The target is the SR1 protein.

Target sequence: MLTIKCADCKTKIMKYKKIGRGKVLRCYRDRITRLYDYKVEGDELKCGNCGNVIGDIEKKQVDMNQHSFTYSGHKEKK

Starting binder sequence: GKKKYNIEIYMNIFAKILNIIDDLLERGGGGSIEESIQAIERQIQALKEQAAKAIKQIPDPKTRKELEELIREDIEKAYRIIQELKQQNQ

Modelled complex:
């Protein structure tokens, strides 16, 4: 389970069940387990505190803007 | 395409469902489980009513149907978790 934070202000954005190794390129809808301080404007998911664009919202996933977020926690085995 | 002005509506409802489920799972082993479950069922019912009102404001019938299906799937997951907790509490 990962906690994803805004890179600019360190505000918590979401909890995410990352499966497998590698970068967090996408956050799949069915693996997001909690949303914290967020804002949605158009199709953009933004930090609720500072407005930094975290990613683009698609039907089944959020396509993550690399360098806009940090994360902590453990990636899960397949 | 799939990026319509209704994305905000869906994501806000989705976030509320997720947070209800996450709160329920965090509380599942403590306190008054029965009162917690009843409160959450009321929250889900209120959320269903809020979603229905918001979806009616969308002019495109295809978009309304798509949102209804997505929200229904998410709510069904929440009800399955509630049923599991009720069984564990018996």
């Amino acid at each position: 389970m990962l906690t994803i934070k805004c890179a600019d202000c360190k505000t918590k954005i979401m909890k995410y069940k990352k499966i497998g190794r590698g970068k967090v390129l996408r956050c799949y809808r069915d693996r997001i387990t909690r949303l914290y301080d967020y804002k949605v404007e158009g199709d953009e998911l933004k930090c609720g505190n500072c407005g930094n664009v975290i990613g683009d919202i698609e039907k089944k996933q959020v396509d993550m803007n690399q360098h806009s977020f940090t994360y902590s926690g453990h990636k899960e085995k397949k | 395409g799939k990026k319509k002005y209704n994305i905000e509506i869906y994501m806000n409802i989705f976030a509320k469902i997720l947070n209800i489920i996450d709160d329920l799972l965090e509380r599942g082993g403590g306190g008054s489980i029965e009162e917690s479950i009843q409160a959450i069922e009321r929250q889900i019912q209120a959320l269903k009513e809020q979603a229905a009102k918001a979806i009616k404001q969308i002019p495109d019938p295809k978009t309304r149907k798509e949102l209804e299906e997505l929200i229904r799937e998410d709510i069904e997951k929440a009800y399955r978790i509630i049923q599991e907790l009720k069984q564990q509490n018996q």

All structures here are computed, and each effect on binding comes from a calculation on the modelled interface rather than from an experiment.

Step 1 makes two replacements in the binder's first helix, F to W at position 14 and D to W at position 22. The result is expected to be a much weaker binder than its parent, the starting design. F14 rests against the target's R29, I32 and L35, while D22 forms salt bridges with its K15 and R34. The variant has no reliable binding pose, and either added bulk or lost charge could be responsible.

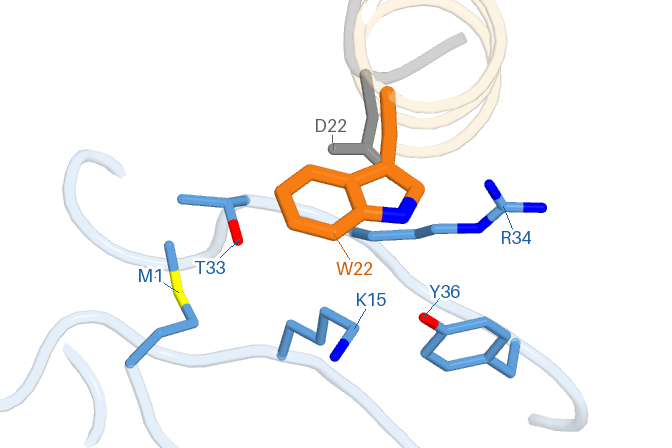
D to W at position 22 near K15, T33 and R34, with the old side chain gray, the new one orange and target residues blue. These views use one predicted model apiece and draw its polar contacts as dashes; a bond that most other predictions lack is treated as absent in the text.

Step 2 changes Y to D at position 10, also in helix 1, and a much weaker binder is expected. The parent's tyrosine lies against the target's R29 and hydrogen-bonds to it. Aspartate might seem a natural partner for arginine, yet no dependable pose emerges, and the contacts do not explain why.

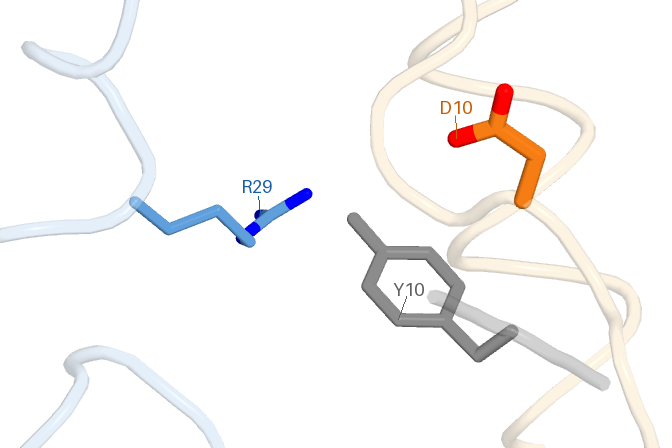
Y to D at position 10, overlaid on the parent's pose beside R29.

Step 3 combines N to F at position 12 with D to W at position 23. This variant is expected to bind far more weakly, and its placement is uncertain. In the parent, N12 hydrogen-bonds to the target's Y38 and D23 pairs with its R34. The aromatic replacements give up that polar chemistry, though their effects cannot be separated.

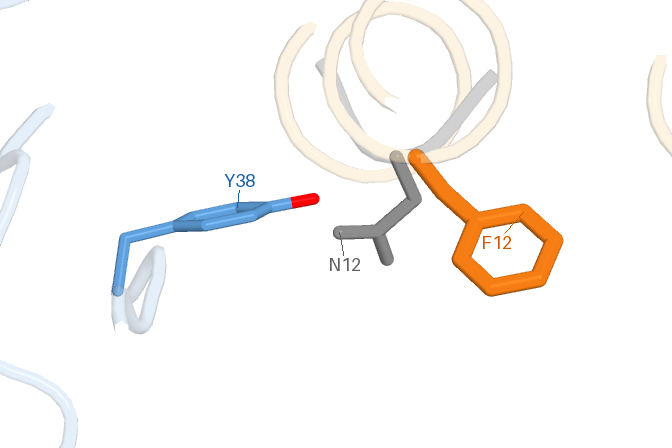
N to F at position 12, with target Y38.

Step 4 tries M to L at position 11 and K to Y at position 77, in helix 3. Again the expectation is a much weaker binder, with no settled pose. M11 packs against the target's V40 and I57, whereas K77 only grazes its D30. Branched leucine may fit less well than flexible methionine, but the tyrosine could also be at fault.

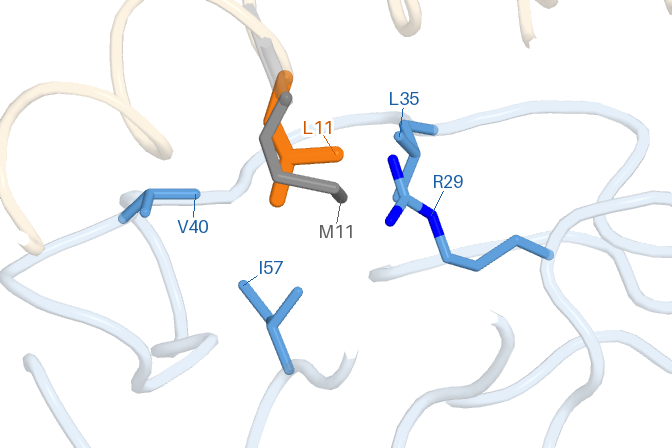
M to L at position 11, among R29, L35, V40 and I57.

In step 5, E to K at position 8 and N to L at position 12 give what is expected to be a far weaker binder. E8 leans on the target's V40, and N12 supplies the hydrogen bond to Y38. Losing that bond may matter, but so may the charge reversal, and the variant cannot be placed with confidence.

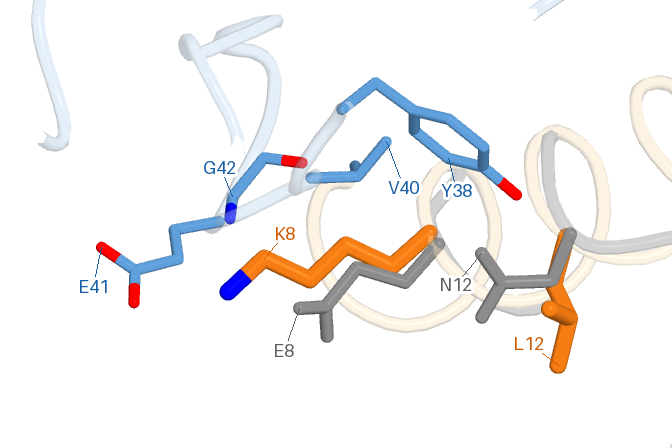
E to K at position 8 and N to L at position 12, overlaid on the parent's pose near Y38 and V40.

Step 6 changes Y to A at position 10, and binding is expected to stay about the same. Alanine hardly reaches the target's R29, and the binder's E73 loses its salt bridge to that residue, while M11 gains contact with the target's L35. The ring thus seems dispensable, which suggests that step 2 suffered from something particular to aspartate, perhaps its charge or its poor fit in helices. The parent is kept.

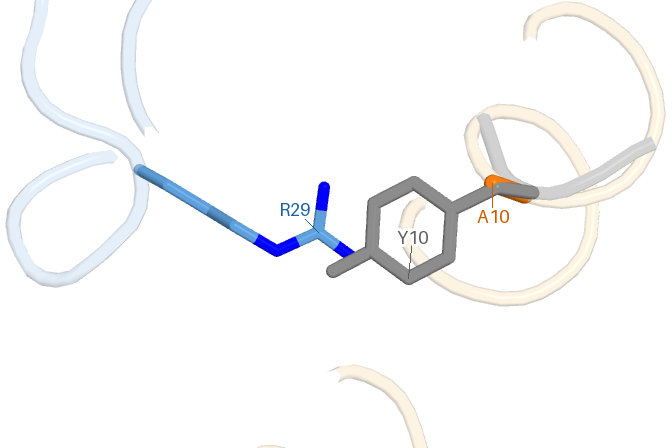
Y to A at position 10, beside target R29.

Step 7, D to M at position 22, is expected to yield a much weaker binder. Methionine cannot reproduce the salt bridges to the target's K15 and R34, and no credible pose remains. Because this replacement comes alone, it is good evidence that these basic residues favor an acidic partner.

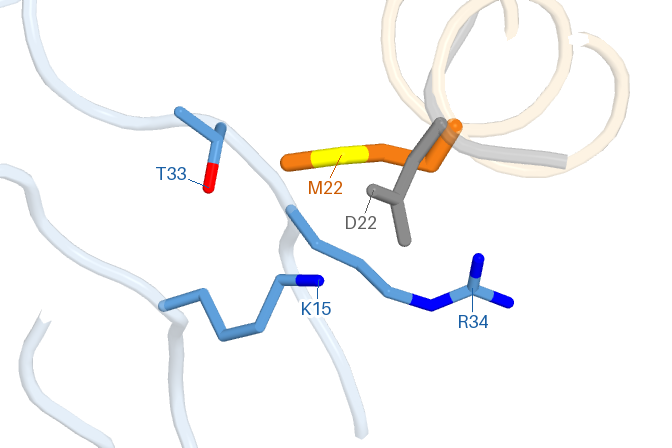
D to M at position 22, overlaid on the parent's pose near K15, T33 and R34.

Step 8 changes I to K at position 7, in helix 1. The variant is expected to be a stronger binder and becomes the parent. Lysine keeps isoleucine's packing against the target's D43 and I57, adding a salt bridge to D43 and a hydrogen bond to the I57 backbone. Its hydrocarbon stem and charged tip appear to suit this mixed surface. Elsewhere, the binder's M11 gains a backbone hydrogen bond to Y38, and its L70 meets the target's K59.

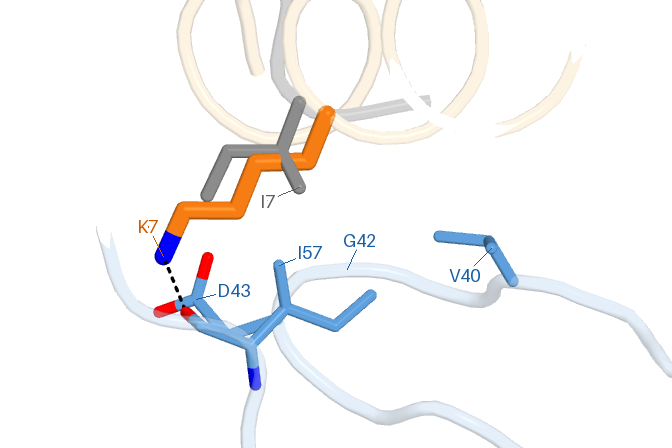
I to K at position 7, with V40, G42, D43 and I57.

Step 9 pairs M to S at position 11 with D to S at position 22, and a far weaker binder is expected. Serine is probably too small to cover the target's V40 and I57, and it offers no charge to K15 and R34. The pose is no longer reliable.

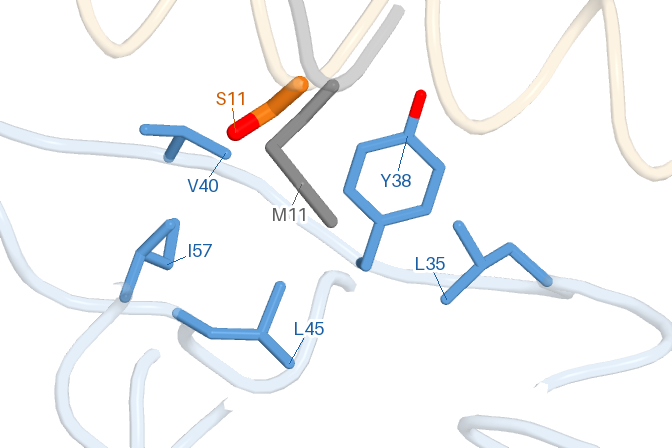
M to S at position 11, overlaid on the parent's pose near L35, V40 and I57.

Step 10 uses M to I at position 11 and D to N at position 22. This too is expected to be a much weaker binder, without a trustworthy pose. Isoleucine brings a different hydrophobic shape to the target's V40 and I57, while asparagine keeps aspartate's size but drops its charge. The lost salt bridges may suffice to explain the result.

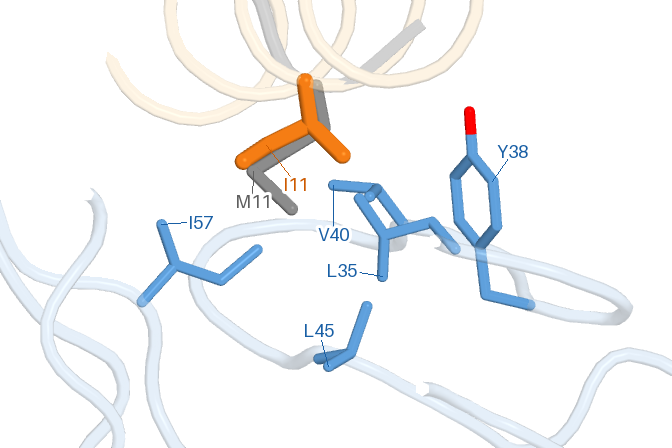
M to I at position 11, near L35, Y38, V40 and I57.

Step 11 brings Y to S at position 5, in the loop before helix 1, and Q to R at position 87, in helix 3. A stronger binder is expected, and both replacements pass into the new parent. Serine brushes the target's V40 and G42, where tyrosine had no lasting contact, and position 87 has none before or after. The binder's Y10 stops packing against R29, and M11 loses its backbone bond to Y38. These contacts do not clearly explain the gain.

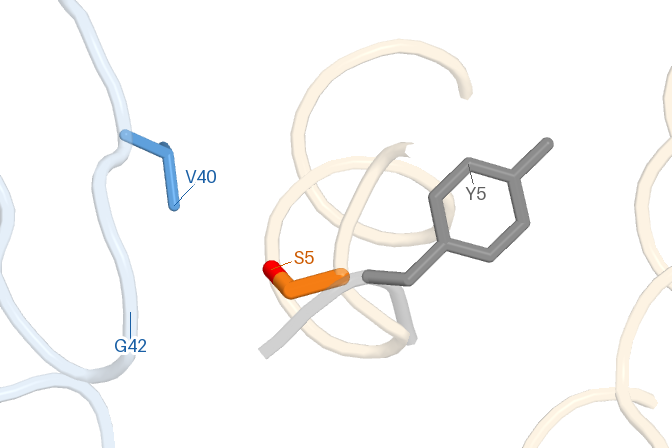
Y to S at position 5, beside V40 and G42.

Step 12 changes D to L at position 22 and D to F at position 74, in helix 3. The variant is expected to be a much weaker binder and finds no convincing pose. D22 pairs with the target's K15 and R34, and D74 with its R29, so both basic patches probably suffer from receiving a hydrophobic partner.

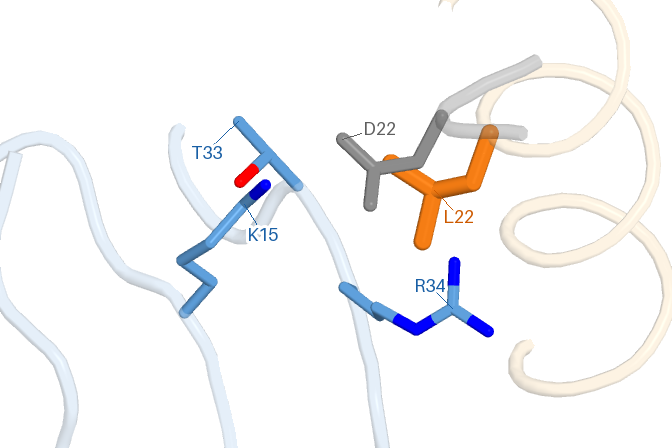
D to L at position 22, overlaid on the parent's pose near K15, T33 and R34.

With L to I at position 18, in helix 1, and K to R at position 77, step 13 is expected to give a stronger binder, which becomes the parent. Isoleucine retains leucine's contacts with the target's I32, T33 and R34 and also reaches L35. Arginine trades lysine's hydrogen bond to the D30 backbone for packing against that residue, though it sits near the like charge of the target's R29. The binder's Y10 packs against R29 again. Closer packing may explain the gain, but neither replacement can be credited alone.

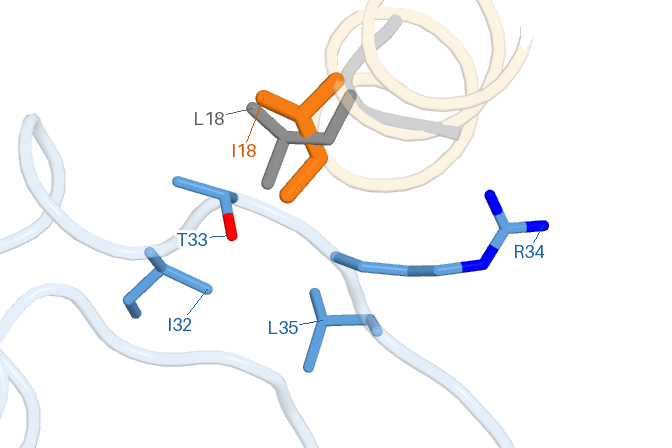
L to I at position 18, with I32, T33, R34 and L35.

Step 14 introduces E to Y at position 8 and F to R at position 14. A far weaker binder is expected, with its pose in doubt. E8 normally touches the target's V40, and F14 covers R29, I32 and L35. Arginine would put a positive charge beside R29 and on hydrophobic surface, a plausible cause, although the tyrosine may contribute.

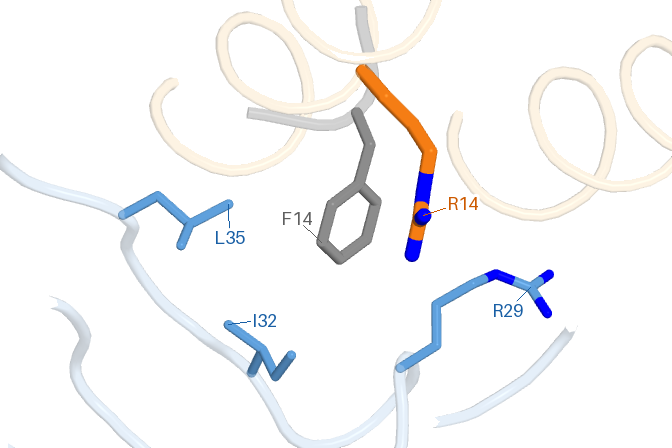
F to R at position 14, overlaid on the parent's pose near R29, I32 and L35.

Step 15 makes R to K at position 27, in helix 1, and S to H at position 36, in helix 2. The result is expected to be neither a stronger nor a weaker binder. Neither position holds a steady contact with the target before or after, and the parent stays.

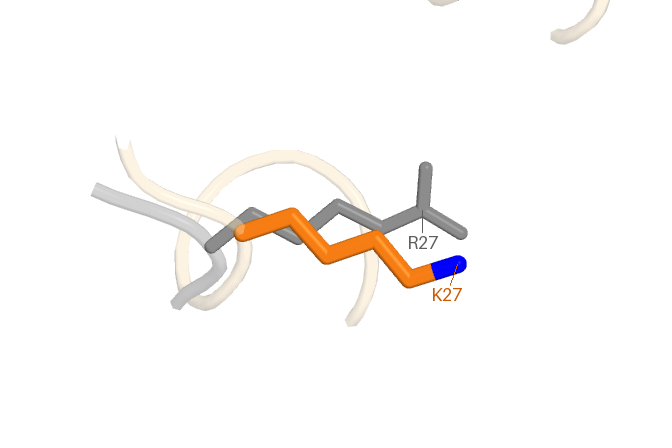
R to K at position 27, with no target residue near enough to draw.

Step 16 changes E to P at position 8 and M to T at position 11, which is expected to make a much weaker binder. No secure pose is found. Proline may distort helix 1 where it meets the target's V40, and threonine may be too short to span V40 and I57 as methionine does.

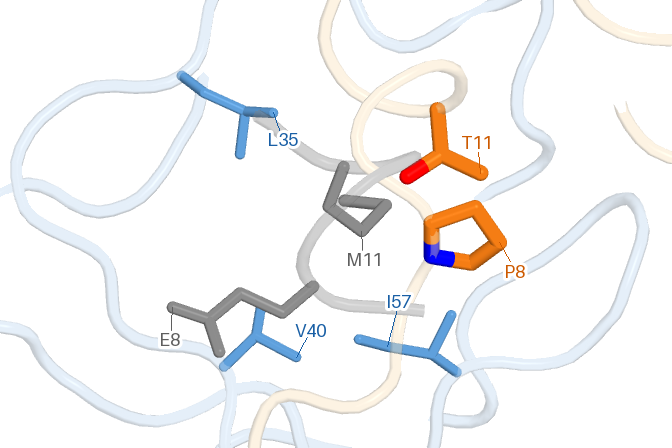
M to T at position 11 and E to P at position 8, overlaid on the parent's pose near L35, V40 and I57.

The best design is the parent from step 13, carrying S5, K7, I18, R77 and R87. It has a confidently modelled interface and is expected to be a much stronger binder than the starting design.

Final binder sequence: GKKKSNKEIYMNIFAKIINIIDDLLERGGGGSIEESIQAIERQIQALKEQAAKAIKQIPDPKTRKELEELIREDIERAYRIIQELKRQNQ

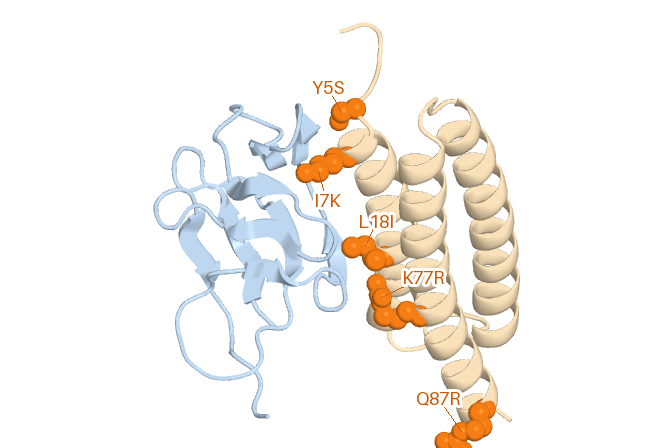
The final complex, with the target pale blue, the binder pale orange and side chains that differ from the start as orange spheres.

The predictions favor a binder whose first helix lays hydrophobic side chains on the target's strands and neighboring loops: M11 against V40 and I57, F14 against I32 and L35, A15 against L35 and Y38, and I18 along I32 to L35. Asparagines at binder positions 12 and 19 add hydrogen bonds to Y38 and the L35 backbone. Positions 8, 11, 12 and 14 seem best left alone, though they are changed only in pairs.

Around this core, the predictions favor complementary charges. The binder's D22, D23 and E26 face the target's K15 and R34, its E73 and D74 face R29, and its E66 faces K59. The clearest single lessons are to keep an acid at position 22 and to offer the target's D43 a lysine from position 7. Position 10 tolerates alanine, but aspartate there is to be avoided, as probably are proline in helix 1 and a positive charge at position 14.